Let's begin with the surface our binder covers. It belongs to a 3'-5' exonuclease from a Chloroflexota bacterium, an enzyme of a kind that trims nucleic acid strands from the 3' end. Nothing here has been measured: every structure, contact and outcome I describe is a computed prediction.

Here is the target sequence: MRRSQGRETAKMKAKEIIGRNPLYLDTETTGTGRLDEVIDLAVINSDGTVLFDSLVKPTIPIPAGATRVHQLDDAMVSRASEFDEIYEGLTNLLRSRVVAIFNAEFDVRLLRQSAMKHNLGWQPSVFETVCVMNLYAQYYGEWSDYHQSYTWQSLEKARRQLGINLPNTHRALDDALLAREVLHRMAA

And here is the starting binder, a small helical protein: MSEFEKILKKAKRVLDDESANREDYESIQEDAMQLYQSFQRKAAQGPDALSEEEEEELEKARQLHDYLHLGKNADAEILADLLRDFLEELNQ

Here is the predicted structure of the unmutated complex.
């Protein structure tokens, strides 16, 4: 069952977030575990312009399973900057900003893990994150009495439910743009 | 049967279904995230809010969601491969 109050609240929150001129961020990674690293990173300005879009060379090989998903392999990242080379520029870019991420917990964890591989700190309090996924669940409005929460919707499901047609290049940039579009559609 | 075991049973049925599509795999991912978030809310009640078994299921639900998240823009065949990879890792 969908609840119209949740949609209106999420719409007003989306408008509030957009009014704070957020950045949008997404990553591709070597995997999902505690030793995995970011290999593709995109940051988009509030107006949709690209502020950062680069491959990142990890300290570990890219597993074939990850390559099957995002089409990135060791040869493609072999000349990319390592995370320690982009760290200062990235943290300065994000400093004091609201950063909207579809699945904020995942991407922040992987950014932290990449920094730790180079003995760098990662301070979550340097910027504020917004999880678009959680806001969209409220916007979609499907309630679970069992969980006492709005049901989660995947990014791809959000794209189809909203009718968003953006290119899929298997790069972090595409998903960052999609997250931005999801947020703007909720505000409309 | 635990909530995570119910998700695993559904995952195995989807893998056995030759007609399964991307939405079927997304449904598994959605179930995993839902379960993970429900355990996170319970854990926030205090340092001993979750049993050891519940903490294990929280981590497994996170891992299942994360495996399928890697394939967020992939077709059903790649999602099936990721799910098989997760199930193999779970048995080690």
């Amino acid at each position: 069952m969908r609840r119209s109050q949740g949609r209106e609240t999420a719409k007003m929150k989306a408008k509030e977030i957009i009014g704070r001129n957020p950045l949008y961020l997404d990553t591709e990674t070597t995997g999902t575990g505690r030793l995995d690293e970011v290999i593709d990173l995109a940051v988009i300005n509030s107006d949709g312009t690209v502020l950062f879009d680069s491959l990142v060379k990890p300290t570990i090989p890219i597993p074939a399973g990850a390559t099957r998903v995002h089409q990135l392999d060791d040869a493609m990242v072999s000349r990319a900057s390592e995370f320690d080379e982009i760290y200062e520029g990235l943290t300065n870019l994000l400093r004091s900003r609201v950063v909207a991420i579809f699945n904020a917990e995942f991407d922040v964890r992987l950014l932290r893990q990449s920094a730790m591989k180079h003995n760098l700190g990662w301070q979550p309090s340097v910027f504020e994150t917004v999880c678009v996924m959680n806001l969209y669940a409220q916007y979609y409005g499907e309630w679970s009495d069992y969980h006492q929460s709005y049901t989660w919707q995947s990014l791809e499901k959000a794209r189809r439910q909203l009718g968003i047609n953006l290119p899929n290049t298997h790069r972090a940039l595409d998903d960052a743009l999609l997250a931005r579009e999801v947020l703007h559609r909720m505000a409309a | 049967m635990s909530e995570f075991e119910k998700i695993l049973k559904k995952a195995k049925r989807v893998l056995d279904d030759e007609s399964a599509n991307r939405e079927d795999y997304e449904s598994i991912q959605e179930d995993a995230m839902q379960l993970y978030q429900s355990f996170q809310r319970k854990a926030a009640q205090g340092p001993d809010a979750l049993s050891e078994e519940e903490e294990e299921e929280l981590e497994k639900a996170r891992q299942l969601h994360d495996y399928l998240h890697l394939g967020k823009n992939a077709d059903a065949e790649i999602l099936a491969d990721l799910l098989r990879d997760f199930l193999e890792e779970l048995n080690q």

The covered surface is mixed. On the target, Asp26, Glu28 and Asp175 form an acidic cluster. Near it are Gly31, Thr32 and Val69, which offer small or greasy contacts. Further along come basic residues, Arg109, Lys157 and Arg160, and the broad aromatic face of Trp152.

The binder's helix 2 runs along the Trp152 side, and helix 3 faces Thr32, Phe106 and Arg109. The loop after helix 3 reaches the acidic cluster, and helix 4 touches Arg68 and Val69. Each variant is compared with the parent sequence, meaning the best design so far. Try guessing each outcome before I give it.

## Trial 1: Q37K

The first replacement is on helix 2. In the parent sequence, the binder's Gln37 hydrogen-bonds to the target's Asn134. Lysine is longer and positively charged.

This variant underperforms by a wide margin in silico, so the parent sequence stays. Lys37 still hydrogen-bonds to Asn134 in the model. Elsewhere, binder Lys72 loses its bond to the backbone of target Thr27. These modest changes don't explain so large a drop.

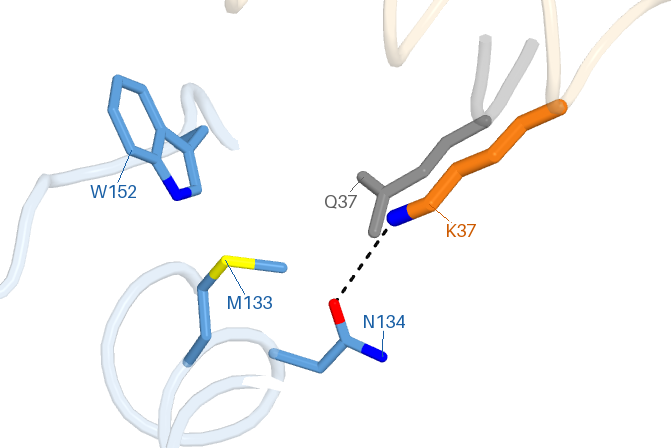
Close-up of Q37K, with the old side chain gray, the new one orange, and target residues Met133, Asn134 and Trp152 blue. Here and below, any dashes link polar atoms that lie close in one sampled model; some don't hold up in repeat predictions, and the text doesn't count them.

## Trial 2: Q40V + D66I

Two polar binder residues become greasy. Gln40, on helix 2, hydrogen-bonds to target Glu105. Asp66, on helix 3, forms a salt bridge with target Arg109 and lies against Thr32 and Phe106.

The pair is expected to hurt binding badly, and the parent sequence is kept. The predicted placement is too uncertain for new contacts to be read. Isoleucine cannot pair with Arg109's charge, which may contribute, but the two replacements are not separated.

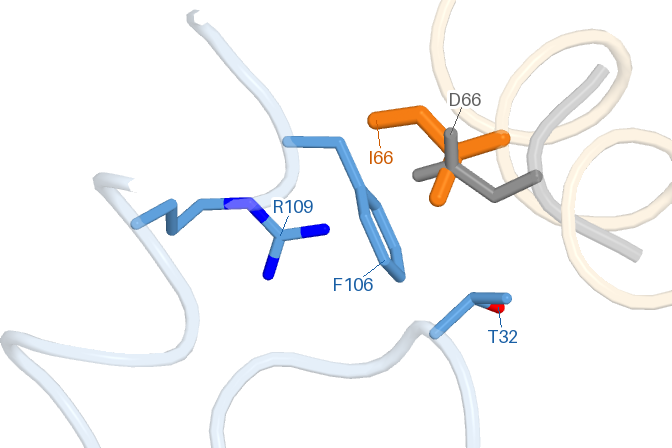
Close-up of D66I, with target residues Thr32, Phe106 and Arg109.

## Trial 3: E30A + L70F

On helix 2, binder Glu30 forms a salt bridge with target Lys157 and also touches Trp152. On helix 3, Leu70 rests on Gly31 and Thr32. The first replacement removes a charge; the second swaps a greasy chain for an aromatic ring.

This variant outperforms the parent sequence by a wide margin in silico, and both replacements are carried forward. Ala30 keeps only the Trp152 contact. Phe70 now reaches Thr29, Thr30, Gly31, Thr32, Ala66, Val69 and His70. The broader contact of the larger ring is a plausible reason, though the trial can't divide the credit.

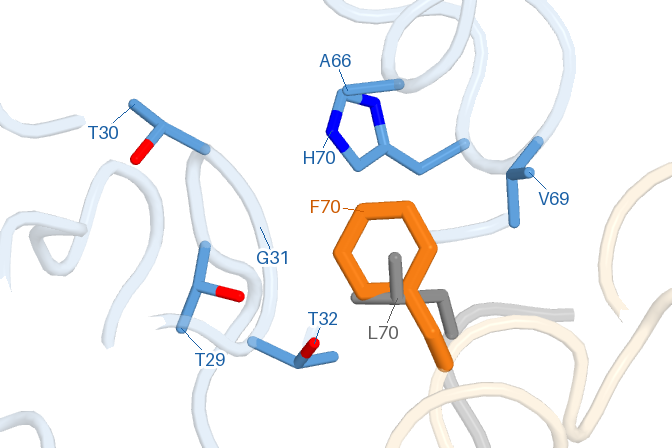
Close-up of L70F, with target residues Thr29, Thr30, Gly31, Thr32, Ala66, Val69 and His70.

## Trial 4: I78F

We move to helix 4, where the binder's Ile78 nestles against target Arg68 and Val69. Phenylalanine is also greasy, but bulkier.

The variant falls far behind in silico, and the parent sequence is unchanged. Phe78 touches the same two residues, while contacts from His69, Phe70 and Asn73 to the target's Asn103, His70 and Asn168 disappear. Perhaps the extra bulk fits poorly here and disturbs its surroundings.

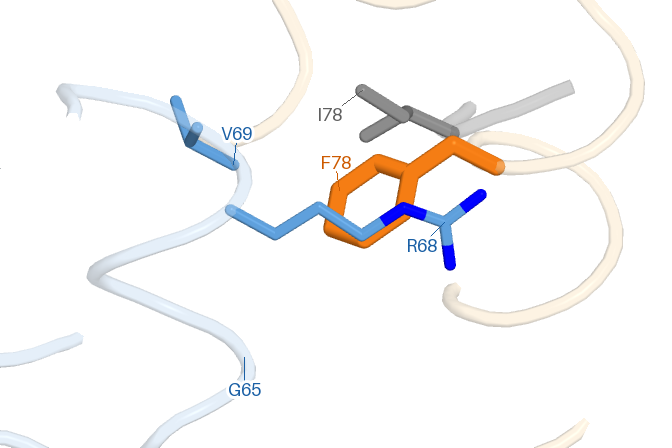
Close-up of I78F, with target residues Gly65, Arg68 and Val69.

## Trial 5: S38A

Binder Ser38 is on helix 2 but has no steady contact with the target. Alanine removes its hydroxyl group.

The outcome is essentially level, and the parent sequence remains in place. Ala38 has no steady target contact either, which fits the lack of effect.

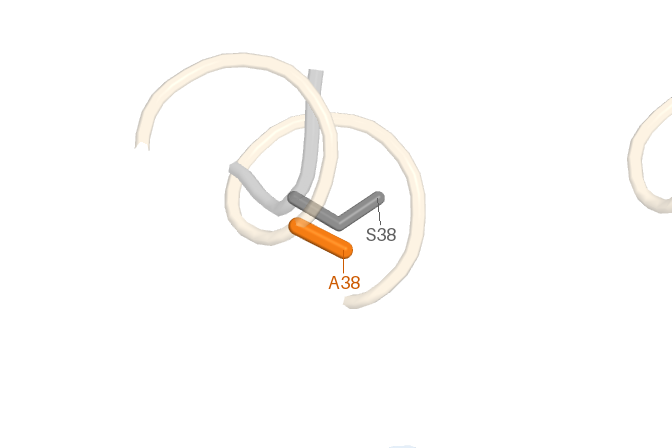
Close-up of S38A, where no target residue is close enough to be drawn.

## Trial 6: F70L + K72N

Here Phe70 returns to leucine, giving up a ring that spans the target from Thr29 to His70. In the loop, Lys72 becomes asparagine. That lysine forms salt bridges with target Asp26 and Asp175.

The pair is expected to hurt, so neither replacement is kept. Leu70 retains only Gly31 and Thr32, and Asn72 turns up against Leu155 instead of the acids. Neutral asparagine can't replace the lost charge pairing, but the smaller residue at 70 may matter too.

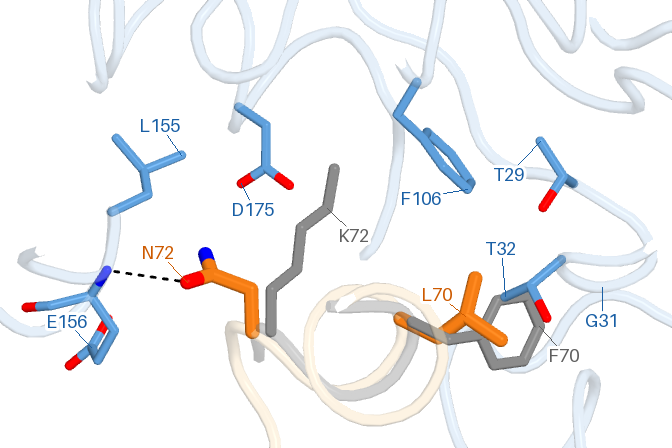
Close-up of F70L + K72N, with target residues Thr29, Gly31, Thr32, Phe106, Leu155, Glu156 and Asp175.

## Trial 7: N73Y

Next door in the loop, binder Asn73 touches target Asn168 and hydrogen-bonds to Asp175. Tyrosine adds a large ring while keeping a polar group.

The variant underperforms in silico, and the parent sequence stands. Tyr73 keeps both partners and adds Glu156, yet binder His69 loses its contacts with Asn103 and Phe106. The bulk may cost more nearby than it gains locally.

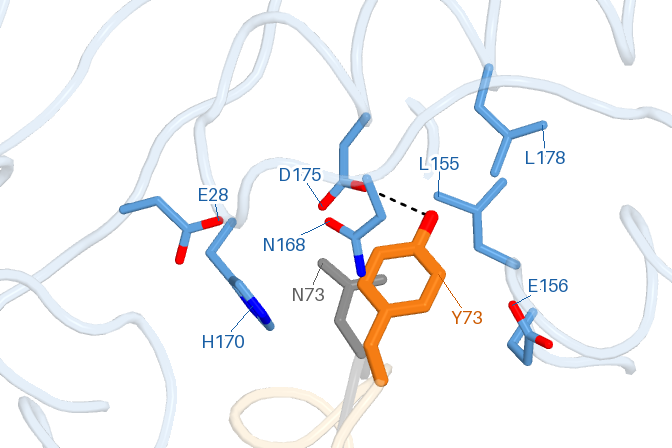
Close-up of N73Y, with target residues Glu28, Leu155, Glu156, Asn168, His170, Asp175 and Leu178.

## Trial 8: E3L + F70L

Binder Glu3, on helix 1, hydrogen-bonds to target Tyr146 and lies against it. Leucine can offer only the second kind of contact. Phe70 again becomes leucine.

Together they are expected to hurt, and the parent sequence holds. Leu3 still touches Tyr146 without the hydrogen bond, while Leu70 keeps Gly31, Thr32 and Val69. Lys72 gains contacts with Thr27 and Glu28, but these don't rescue the variant. Lost polarity at 3 and lost size at 70 are both possible causes.

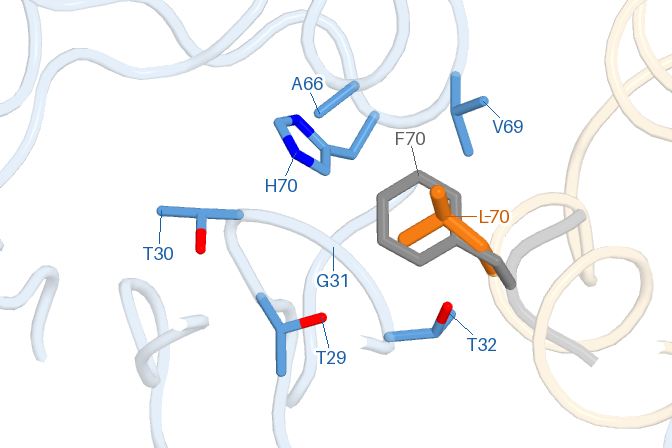
Close-up of F70L, with target residues Thr29, Thr30, Gly31, Thr32, Ala66, Val69 and His70.

## Trial 9: H65F + F70L

The same change at 70 now comes with another on helix 3. Binder His65 sits against target Trp152, and phenylalanine puts a greasier ring there.

This variant is about level with the parent sequence, which is retained. Phe65 still meets Trp152, and Leu70 keeps only Gly31. Elsewhere, Lys72 bonds to the backbone of Thr27, and binder Asp85 pairs with target Arg68. One replacement may offset the other, but this trial can't show it.

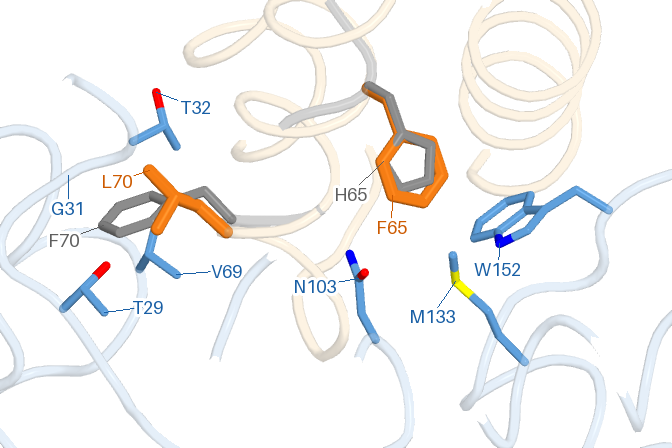
Close-up of F70L + H65F, with target residues Thr29, Gly31, Thr32, Val69, Asn103, Met133 and Trp152.

## Trial 10: A30V + I78D

Binder Ala30 touches target Trp152, and valine would make it bulkier. Ile78 leans on Arg68 and Val69, and aspartate would swap its greasy surface for a negative charge.

The variant is expected to hurt severely, so the parent sequence stays. The model settles on no trustworthy arrangement, leaving no new contacts to interpret. A charge suits Val69 poorly, even with Arg68 nearby, but valine's share remains unknown.

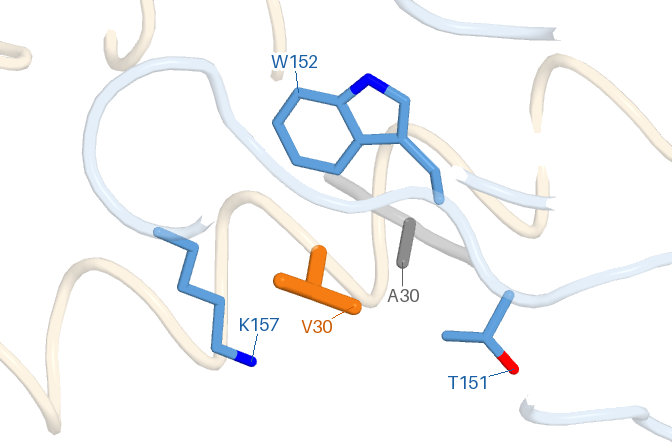
Close-up of A30V, with target residues Thr151, Trp152 and Lys157.

## Trial 11: E26K + M33L

Both positions are on helix 2. Binder Glu26 forms a salt bridge with target Arg160 and hydrogen-bonds to Ser154. Met33 touches Met133 and Trp152.

The variant underperforms by a wide margin in silico and is set aside. Leu33 keeps both of its neighbors, but Lys26 retains only contact with Ser154. Placing a positive charge where a negative one paired with Arg160 is the likelier problem, though the changes were made together.

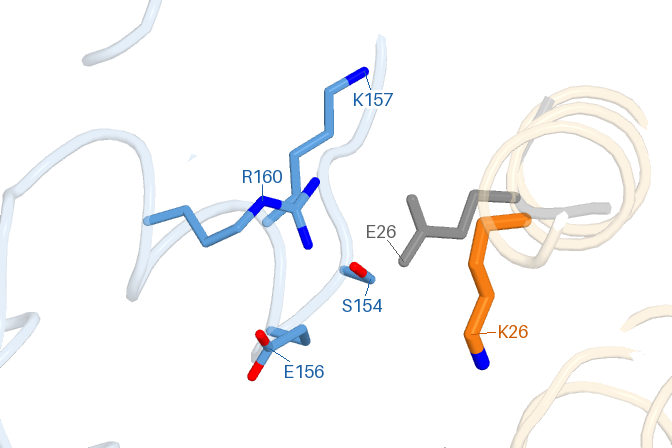
Close-up of E26K, with target residues Ser154, Glu156, Lys157 and Arg160.

## Trial 12: R62A

Binder Arg62, on helix 3, lies close to target Arg109, two positive charges near each other. Alanine removes one of them.

The result is about level, and the parent sequence is unchanged. Ala62 makes no steady target contact. Any relief from the like charges seems too small to register, or is offset by something the contacts don't show.

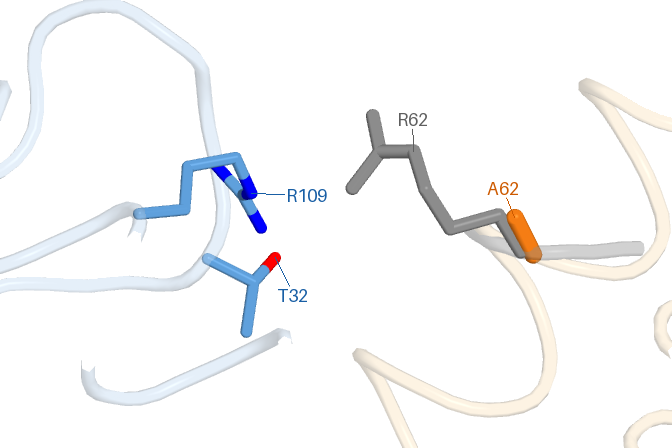
Close-up of R62A, with target residues Thr32 and Arg109.

## Trial 13: R62Y

At the same position, tyrosine also removes the charge but adds an aromatic ring and a hydroxyl group.

This variant is expected to hurt, and Arg62 stays. On paper Tyr62 looks busy: it touches target Glu105 and hydrogen-bonds to Arg109. The listed contacts therefore don't explain the decline.

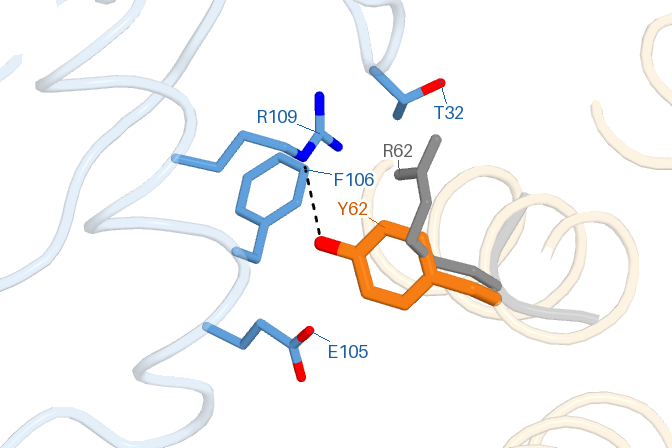
Close-up of R62Y, with target residues Thr32, Glu105, Phe106 and Arg109.

## Trial 14: I78A

Back on helix 4, Ile78 contacts target Arg68 and Val69. Alanine is still nonpolar, but much smaller.

It underperforms in silico, so isoleucine remains. Ala78 has no steady contact with the target, and the shorter side chain probably gives up useful greasy contact.

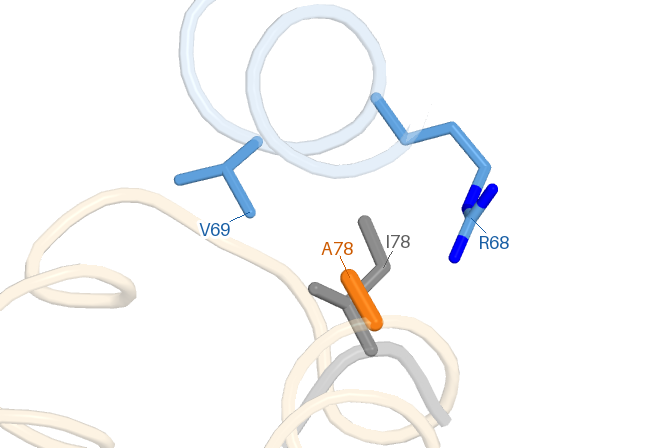
Close-up of I78A, with target residues Arg68 and Val69.

## Trial 15: Q40D + D66N

Binder Gln40 only grazes target Glu105 in the current parent. Asp66 pairs with Arg109 and rests on Thr32 and Phe106. Here, one position gains a negative charge and the other loses one.

The variant drops far behind in silico, and the parent sequence is kept. Asp40 has no steady contact, Asn66 keeps only Thr32, and binder Tyr36 no longer rests on Glu105. Loss of the charge pair with Arg109 is a reasonable suspect, but a new negative charge near Glu105 could also hurt.

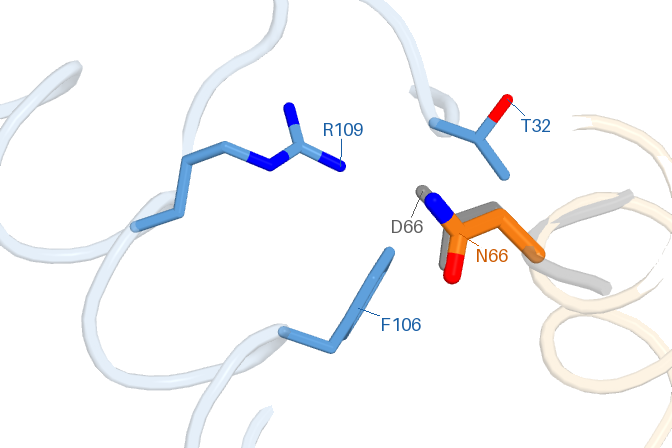
Close-up of D66N, with target residues Thr32, Phe106 and Arg109.

## Trial 16: K72R

In the loop, binder Lys72 forms salt bridges with target Asp26 and Asp175. Arginine keeps the positive charge on a larger side chain.

This variant outperforms the parent sequence in silico, and Arg72 is carried forward. It pairs with Asp26, Glu28 and Asp175, and hydrogen-bonds to the backbone of Thr27. Wider engagement of the acidic cluster probably helps.

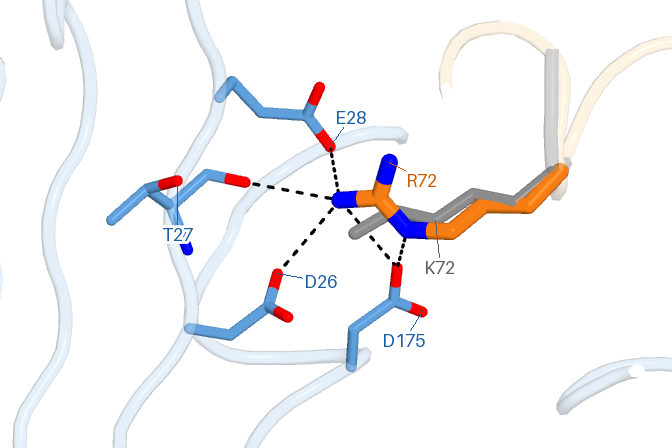
Close-up of K72R, with target residues Asp26, Thr27, Glu28 and Asp175.

## Trial 17: M33H + Q34M

Two neighbors on helix 2 change. Binder Met33 touches target Met133 and Trp152, while Gln34 lies against His147 and Thr151. One position becomes more polar, the other greasier.

The outcome is about level, so the parent sequence stays. His33 keeps Trp152 and hydrogen-bonds to Asn134, and Met34 holds the same neighbors as before. Glu26 loses its salt bridge with Arg160, so gains and losses may roughly cancel.

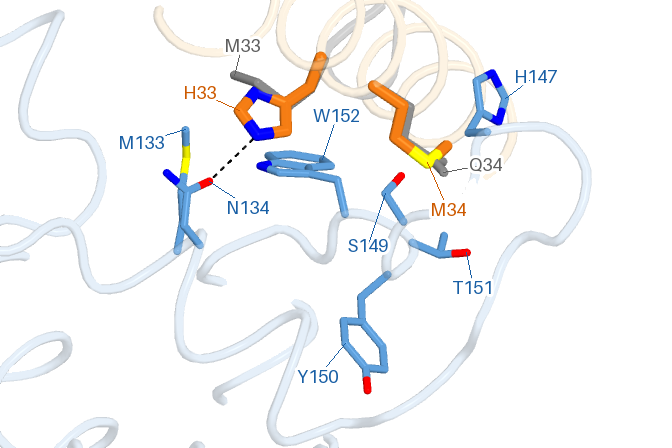
Close-up of Q34M + M33H, with target residues Met133, Asn134, His147, Ser149, Tyr150, Thr151 and Trp152.

## Where the design ends up

The overall best is the K72R variant, which also carries E30A and L70F. It is predicted to be far better than the starting design, with a confidently modelled interface.

The final sequence reads: MSEFEKILKKAKRVLDDESANREDYESIQADAMQLYQSFQRKAAQGPDALSEEEEEELEKARQLHDYLHFGRNADAEILADLLRDFLEELNQ

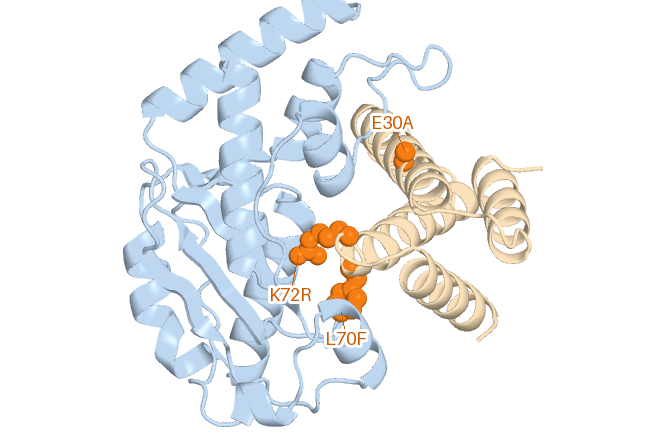
The whole final complex, with the target pale blue, the binder pale orange, and the side chains that differ from the start as orange spheres.

## What this target wants from a binder

The predictions favor a positive side chain at position 72, facing Asp26, Glu28 and Asp175. Arginine does better than lysine; neutral asparagine appears only in a losing pair.

At 70, they lean toward a large aromatic ring over Gly31, Thr32 and Val69. That lesson carries some doubt, because phenylalanine arrived with E30A, and leucine drew level when paired with H65F.

Position 78 wants a greasy side chain of middling size against Val69: alanine is too small, and phenylalanine seems too bulky. Aspartate also failed there, though alongside A30V.

Negative charges look valuable at 66, facing Arg109, and at 26, facing Arg160. Both were tested only in combinations, so the support is suggestive. Around Trp152, small Ala30 sits well in the best design, and position 65 appears to accept an aromatic ring.

What should you avoid? Lysine at 37 and tyrosine at 73 or 62 are all predicted to hurt, even though each makes target contacts. Positions 38 and 62 tolerate alanine, so they offer little to gain from that change. A new contact is worth having only if the rest of the interface survives it.